# Mutating a nanobody against bacteriohemerythrin

Target, bacteriohemerythrin from uncultured Desulfovibrio sp.: MTPDDIQWVREYAVGVDSIDNAHRELFAIVRRLHIITEQEKRYQWVAEEGIKYLKRYALKHFEDEEAYMRAIRYPGLPGHLLQHEGFRTRVLPRVEGHLAAAGYSPDAIQRFLTILRLWITRHILVHDKNIRPEGADTDTAAESRAKHNTF

Starting nanobody, numbered sequentially along the chain: QLQLQESGPGLVKPSETLSLTCTVSGGSVSASYSSWGWIRQPPGKGLEWIGHIFDEILPFYNPSLENRVTISVDTSKNQFSLKLSSVTAADTAVYYCARIVTNGNLRFYVDVRGQGTLVTVSS

Predicted complex (target, then binder):
């Protein structure tokens, strides 16, 4: 994992200030925890508290994002809720279980943070960038999906 | 050295589920930061990425197949698997299991690949 792999970049912009600000903060928290974990002394207790904060921030952000999508009557809300529910009920508990089983070792913390970052990145690029009011032009969403499927 | 071997039925009936297993030797499916996945090549066509699973936990699927694909890991057998539901003749292909290397921008490449197994979807 390199420092450049941990940052929010302009391509992740959704175009909604509150959402983009929350995404920037999520990446910043993850980046700080990677750095703290690389500094050997006293990292574990700081990392444990930082991971609790990261979780609260992410879950609160999902609630805020869901409220925004309801307010604008986003047609894709049901599918988006399934993504957030999958994170809450499957991804997060499983990565936390692996982290606890490994005793919060530096490697286990880095793996945990990497999984969360990859999930967040995919979620932004595949799902969050589609957020738009009811009746908005869908051609932009199709173009975004095609760009990610060029394998 | 790492080696991958596909196994499973070579013939699957339409509407049923294609199920393949990949046995990993010379390495562990549980290795940190590892990605394990599937690609296929339909007759006369190019390679198509099906999906992969990162670190036993986080799946990434080709959107064109996402509703029909499940990739899972069995650490006790050092294996990972593919299930593709509701198959049609269009799913006839040579299927390869692979170790996949990812970067931070959702790009990836196949680093080690199995020999491939032909799966034919036919009545």
């Amino acid at each position: 994992m390199t420092p450049d792999d941990i940052q929010w970049v302009r391509e992740y912009a959704v175009g909604v200030d509150s959402i983009d600000n929350a995404h920037r903060e999520l990446f910043a928290i993850v980046r700080r925890l990677h750095i703290i974990t690389e500094q050997e002394k006293r990292y574990q207790w700081v990392a444990e508290e930082g991971i609790k904060y990261l979780k609260r921030y992410a879950l609160k952000h999902f609630e805020d994002e869901e409220a925004y999508m309801r307010a604008i009557r986003y047609p894709g809300l049901p599918g988006h809720l399934l993504q957030h529910e999958g994170f809450r009920t499957r991804v997060l508990p499983r990565v936390e279980g692996h982290l606890a089983a490994a005793g919060y070792s530096p490697d286990a913390i880095q793996r945990f943070l990497t999984i969360l970052r990859l999930w967040i990145t995919r979620h932004i690029l595949v799902h969050d960038k589609n957020i738009r009011p009811e009746g908005a032009d869908t051609d932009t969403a199709a173009e975004s999906r095609a760009k990610h499927n060029t394998f | 050295q790492l080696q991958l071997q596909e196994s499973g039925p070579g013939l699957v009936k339409p509407s049923e589920t294609l199920s393949l297993t990949c046995t990993v030797s010379g390495g562990s499916v549980s290795a940190s930061y590892s990605s394990w996945g599937w690609i296929r090549q339909p007759p006369g066509k190019g390679l198509e990425w099906i999906g992969h699973i990162f670190d036993e936990i986080l799946p990434f699927y080709n959107p064109s197949l996402e509703n029909r694909v499940t990739i899972s890991v069995d650490t006790s057998k050092n294996q990972f698997s593919l299930k593709l539901s509701s198959v049609t003749a269009a799913d006839t292909a040579v299927y390869y299991c692979a170790r996949i290397v990812t970067n931070g921008n959702l790009r990836f490449y196949v680093d080690v690949r199995g020999q491939g197994t032909l799966v034919t979807v036919s009545s």

All structures and outcomes here are predicted by computation rather than measured.

## 1. Phe54Tyr

Q: Does Phe54Tyr, in CDR2, improve the binder's predicted affinity?

A: No, predicted affinity is steady. Either ring rests against target Thr114, Ile115 and Leu118, and the added hydroxyl finds no hydrogen-bond partner. Binder Ser32 and Tyr33 lose some contacts at no evident cost. The starting design remains the incumbent, the best so far.

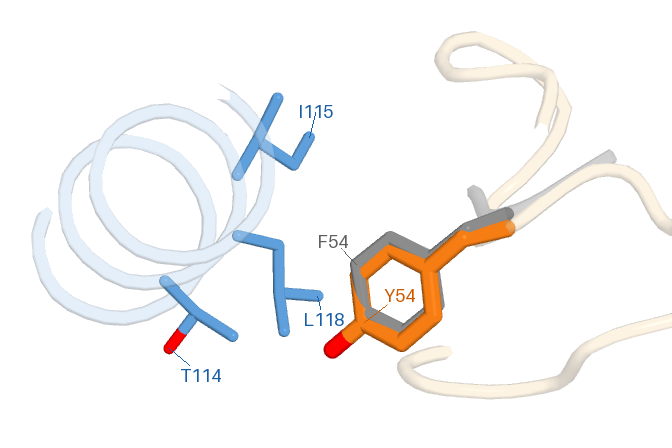
Phe54Tyr beside target Thr114, Ile115 and Leu118, with the old side chain gray, the new one orange and target residues blue. The close-ups each come from a single predicted structure, whose polar contacts are dashed; a bond that most other predictions lack is treated as absent in the text.

## 2. Phe108Arg

Q: How does Phe108Arg, in CDR3, affect the computed favourability of binding?

A: It goes down, and the incumbent stays. Binder Phe108 lies against target Phe151, so a charged replacement plausibly spoils a hydrophobic pairing. The candidate cannot be placed reliably on the target, leaving its contacts unknown.

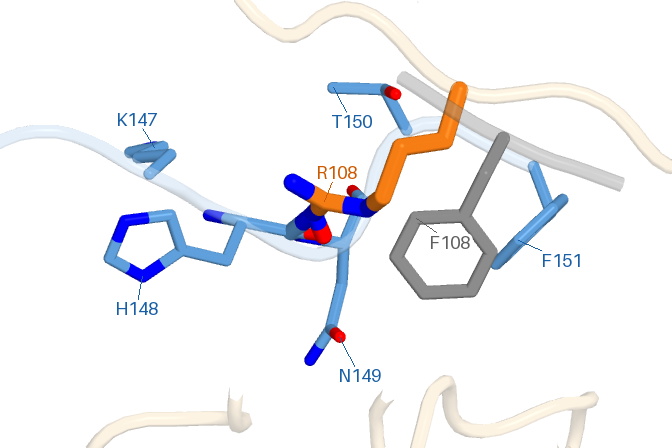
Phe108Arg with target residues Lys147 through Phe151.

## 3. Phe54Leu/Phe108Met

Q: Does Phe54Leu/Phe108Met lose or gain predicted affinity relative to the incumbent?

A: It loses predicted affinity and is dropped. The binder gives up the rings facing target Thr114, Ile115 and Leu118 on one side and Phe151 on the other. Hydrophobicity alone may not replace their shape, but the modelled arrangement is uncertain and neither mutation is tested alone.

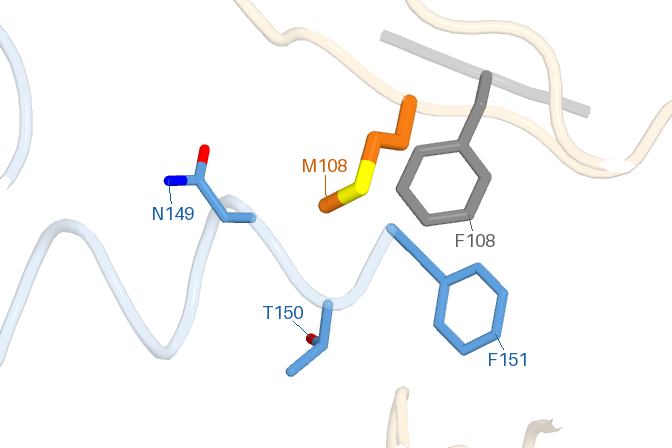
Phe108Met with target Asn149, Thr150 and Phe151.

## 4. Tyr33Gly

Q: What does Tyr33Gly, in CDR1, do to predicted affinity?

A: It leaves it about unchanged. The tyrosine touches target Gln110, Arg111 and Thr114 and hydrogen-bonds to the Arg111 backbone, whereas glycine makes no lasting contact. Binder Ser32 stops leaning on that arginine and binder Asp55 starts to, perhaps compensating. The incumbent stays.

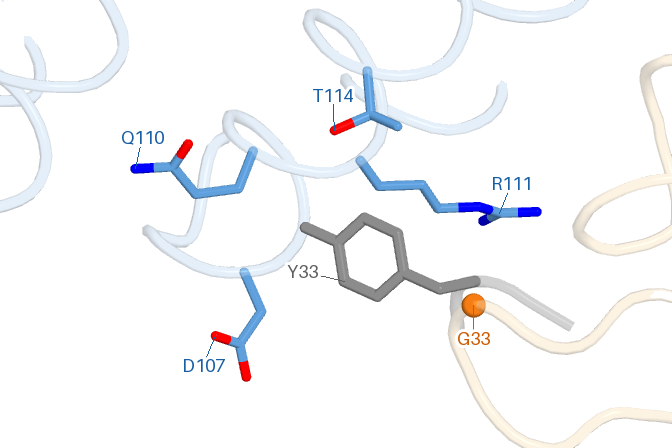
Tyr33Gly with target Asp107, Gln110, Arg111 and Thr114.

## 5. Ser32Pro/Gly104Leu

Q: Does Ser32Pro/Gly104Leu lose predicted affinity?

A: No, it gains predicted affinity and becomes the incumbent. In CDR3, where glycine only grazes the target, leucine reaches target Met1, Asp5, Arg117 and Leu118, and its backbone hydrogen-bonds to Arg117. In CDR1, proline keeps serine's contact with target Arg111 but not its hydrogen bond. Filling space at binder position 104 is a plausible cause, though proline may also help by stiffening its loop.

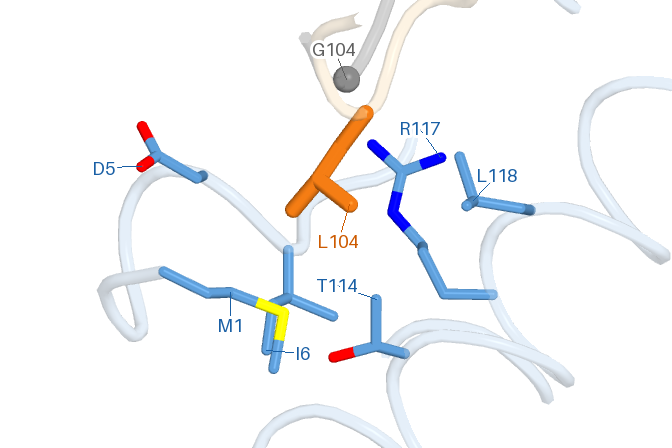
Gly104Leu with target Met1, Asp5, Arg117 and Leu118.

## 6. Glu56Gly/Leu106Ala

Q: Is Glu56Gly/Leu106Ala beneficial, detrimental or neutral for predicted binding?

A: Beneficial, and both mutations are kept. The backbone hydrogen bond to target Arg94 passes from binder position 56 to Ile57, which also gains target Ile115. Binder Leu58 trades target Leu118 for Val91. In CDR3, alanine keeps leucine's contact with target Thr121 but loses Arg122. Glycine may let CDR2 settle onto the hydrophobic surface, although its effect cannot be separated from alanine's.

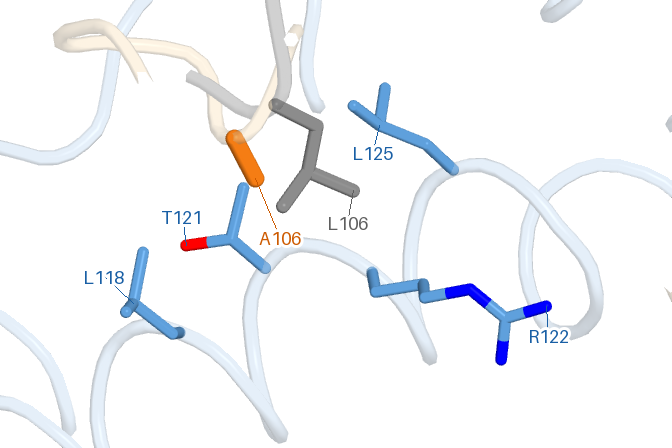
Leu106Ala with target Leu118, Thr121, Arg122 and Leu125.

## 7. Thr102Val

Q: Does Thr102Val, in CDR3, improve predicted affinity?

A: Yes, it improves, and valine joins the incumbent. Threonine only brushes target Leu118, while valine sits against it, and binder Ala106 picks up target Arg122. Swapping a hydroxyl for a methyl preserves the branched shape and probably suits the nonpolar leucine better.

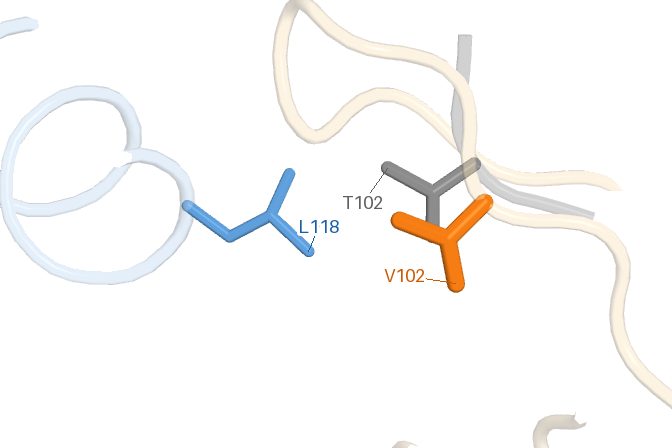
Thr102Val with target Leu118.

## 8. Asn103Asp

Q: How does Asn103Asp, in CDR3, affect the computed favourability of binding?

A: It is essentially unaffected. Both side chains make only glancing contact with target Leu118, and the new negative charge finds no partner on the target. The incumbent keeps asparagine.

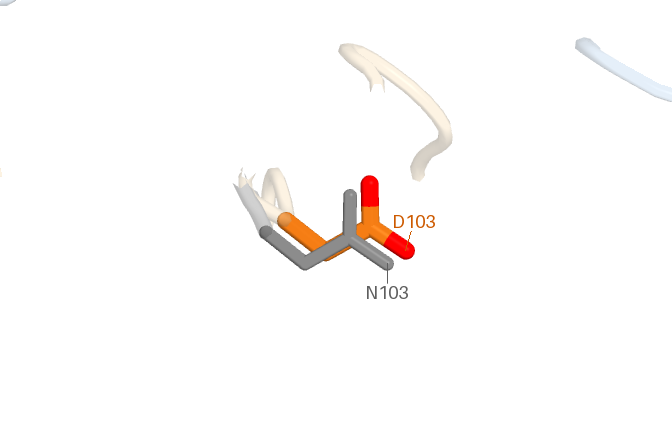
Asn103Asp, with no target residue near enough to be drawn.

## 9. Pro59Ala/Leu104Tyr

Q: Does Pro59Ala/Leu104Tyr lose or gain predicted affinity relative to the incumbent?

A: It gains, and both mutations are carried forward. Tyrosine retains leucine's contacts with target Met1 and Asp5 and the backbone hydrogen bond to target Arg117. Alanine loses proline's faint contact with target Arg94. Binder Arg107 gains a hydrogen bond to target His148, while binder Asn105 loses its bond to target Tyr12. These shifts do not clearly explain the gain.

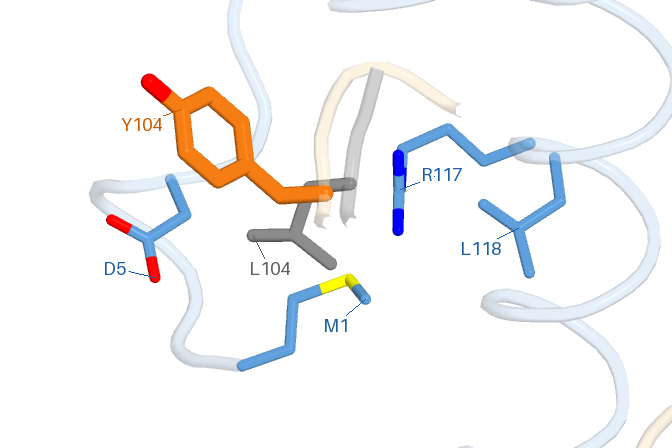
Leu104Tyr with target Met1, Asp5, Arg117 and Leu118.

## 10. Tyr33Met

Q: What does Tyr33Met do to predicted affinity?

A: It lowers it sharply, so tyrosine stays. The ring lies against target Arg111 and Thr114, whereas methionine meets Gln110 and Arg111. A flexible chain may cover this helix less well. Since glycine is tolerated in candidate 4, any need for the ring seems to depend on the mutations adopted since.

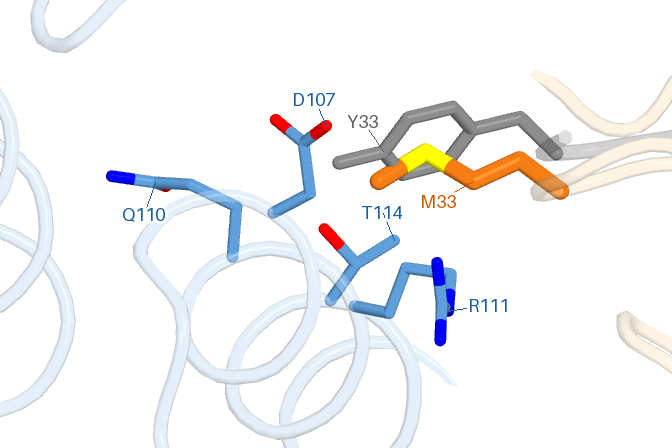
Tyr33Met with target Asp107, Gln110, Arg111 and Thr114.

## 11. Tyr33Asp

Q: Does Tyr33Asp lose predicted affinity?

A: Yes, a great deal, and the incumbent stands. Aspartate gives up the ring's contacts with target Arg111 and Thr114 and forms no salt bridge in return. Binder Asp55 gains packing against that arginine, apparently too little to compensate. A nearby opposite charge does not guarantee an ion pair.

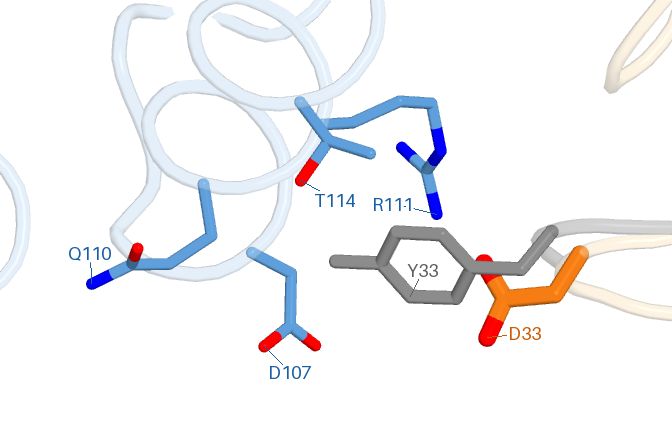
Tyr33Asp with target Asp107, Gln110, Arg111 and Thr114.

## 12. Phe60Met

Q: Is Phe60Met, in CDR2, beneficial, detrimental or neutral for predicted binding?

A: Neutral, so the incumbent stays. Phenylalanine touches target Leu118, Trp119 and Arg122, and methionine only Arg122. Binder Leu58 loses target Val91, while the binder's Gly56 backbone gains a hydrogen bond to target Arg94. Either that bond compensates or the lost contacts matter little.

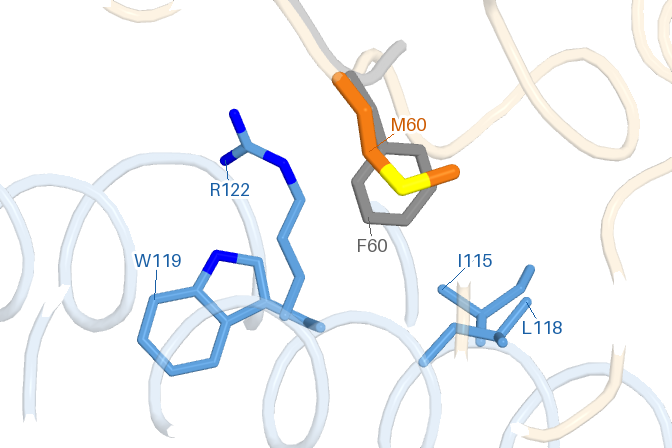
Phe60Met with target Ile115, Leu118, Trp119 and Arg122.

## 13. Asp55Trp/Asn105Trp

Q: Does Asp55Trp/Asn105Trp improve predicted affinity?

A: No, it drops steeply, and neither mutation is kept. Binder position 55 exchanges its salt bridge with target Arg111 for packing against Arg111 and Thr114. Binder position 105, previously marginal, reaches target Val9 and Glu11, and contacts shift elsewhere too. The lost charge pair may be responsible, but so may the bulk of either tryptophan.

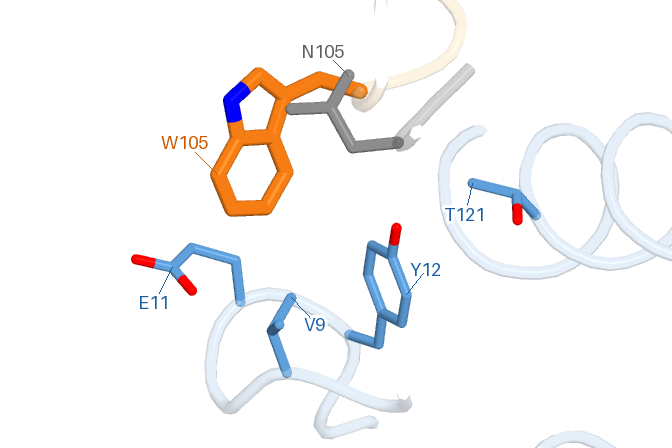
Asn105Trp with target Val9, Glu11, Tyr12 and Thr121.

## 14. Tyr61Phe/Tyr104Leu

Q: How does Tyr61Phe/Tyr104Leu affect the computed favourability of binding?

A: It goes down, and the incumbent holds. New hydrogen bonds link the binder's Phe61 backbone to target Arg122, and its Leu104 backbone and Asn105 to target Tyr12. However, leucine here lacks tyrosine's contact with target Met1. Like candidate 9, this is consistent with a preference for binder Tyr104, though neither comparison isolates it.

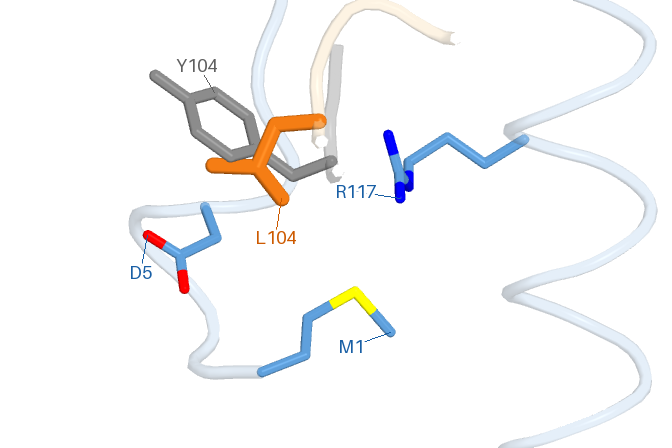
Tyr104Leu with target Met1, Asp5 and Arg117.

## 15. Ile57Leu/Asn105Ser

Q: Does Ile57Leu/Asn105Ser lose or gain predicted affinity relative to the incumbent?

A: It loses heavily and is set aside. Local contacts do not explain why: leucine keeps isoleucine's target partners Arg94, Val95, His98 and Ile115, and serine is as peripheral as asparagine. Farther off, binder Arg107 lets go of target His148, and the binder's Phe108 backbone loses its hydrogen bond to target Asn149. Either mutation may disturb the hold on the target's tail.

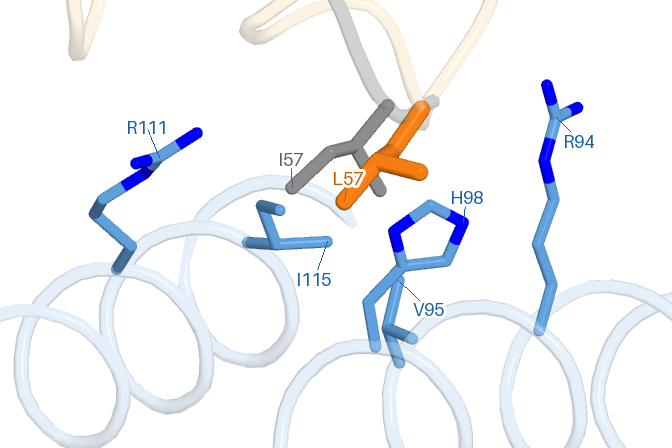
Ile57Leu with target Arg94, Val95, His98 and Ile115.

## 16. Phe54Tyr/Phe60Tyr

Q: What does Phe54Tyr/Phe60Tyr do to predicted affinity?

A: It lowers it, so both phenylalanines stay. Binder position 54 loses target Thr114, and position 60 loses target Leu118 and Trp119. Some contacts with the target's tail also disappear. The hydroxyls may fit this largely nonpolar patch poorly. Phe54Tyr alone is neutral in candidate 1, but that different background does not establish Phe60Tyr as the cause.

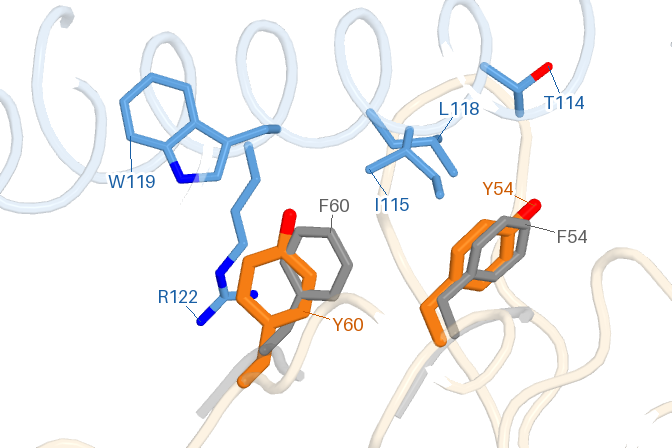
Phe54Tyr/Phe60Tyr with target Thr114, Ile115, Leu118, Trp119 and Arg122.

## 17. Asp55Glu/Arg107Thr

Q: Does Asp55Glu/Arg107Thr lose predicted affinity?

A: Yes, the predicted loss is large, and the incumbent stays. The longer glutamate touches target Arg111 and Ile115 but lacks aspartate's salt bridge to Arg111. Threonine gives up arginine's salt bridge to target Glu11 and its hydrogen bond to target His148. Broken charge pairs are a likely cause, with each mutation's share unknown.

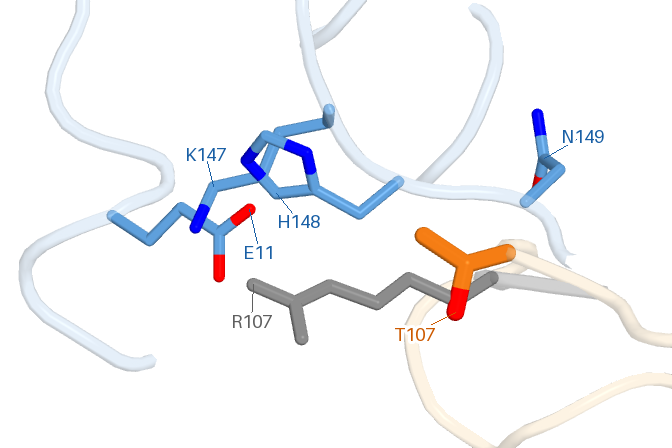
Arg107Thr with target Glu11, Lys147, His148 and Asn149.

## 18. Phe60Glu/Phe108Trp

Q: Is Phe60Glu/Phe108Trp beneficial, detrimental or neutral for predicted binding?

A: Neutral, leaving the incumbent in place. Glutamate loses target Leu118 and Trp119 but forms a salt bridge with target Arg122, and the binder's Gly56 backbone bonds to target Arg94. Tryptophan preserves phenylalanine's interactions with target Asn149, Thr150 and Phe151, suggesting room for a larger aromatic ring.

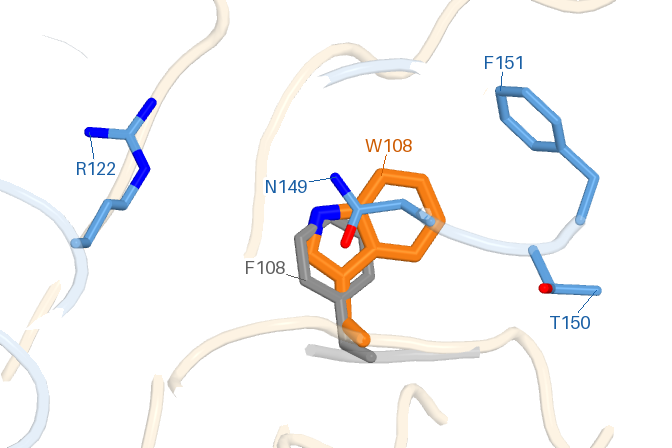
Phe108Trp with target Arg122, Asn149, Thr150 and Phe151.

## The final design and what the predictions favour

The overall best is candidate 9, which carries Ser32Pro/Glu56Gly/Pro59Ala/Thr102Val/Gly104Tyr/Leu106Ala and is predicted to bind far better than the start.

Final sequence: QLQLQESGPGLVKPSETLSLTCTVSGGSVSAPYSSWGWIRQPPGKGLEWIGHIFDGILAFYNPSLENRVTISVDTSKNQFSLKLSSVTAADTAVYYCARIVVNYNARFYVDVRGQGTLVTVSS

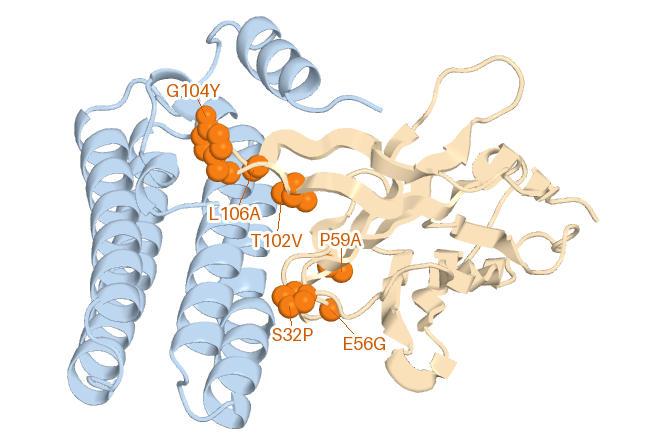
The final complex, with the target pale blue, the binder pale orange and side chains that differ from the start as orange spheres.

Against the target's helices, the predictions favour hydrophobic side chains. Binder Phe54, Ile57, Leu58 and Val102 cover the patch around target Val95, Ile115, Leu118 and Trp119, and Val102 is the only gain traced to a single mutation. Binder Tyr104 extends the interface to target Met1 and Asp5. It arrives through paired mutations, as do the binder's compact Pro32, Gly56, Ala59 and Ala106, so their individual worth is uncertain.

At the target's tail, the predictions favour an aromatic residue at binder position 108, against target Phe151, which the binder's Ile39, Leu47, Trp49 and Val110 also contact. They also favour keeping the salt bridges from binder Asp55 to target Arg111 and from binder Arg107 to target Glu11, along with binder Tyr33 in the improved design. Binder position 60 is more permissive, accepting methionine, or glutamate alongside Trp108.

The binder changes to avoid, by these predictions, are methionine or aspartate at 33, arginine at 108, and replacing both rings at 54 and 108 with aliphatic chains. Paired mutations that break the salt bridges or add hydroxyls at both 54 and 60 are also disfavoured, as is the seemingly conservative Ile57Leu/Asn105Ser.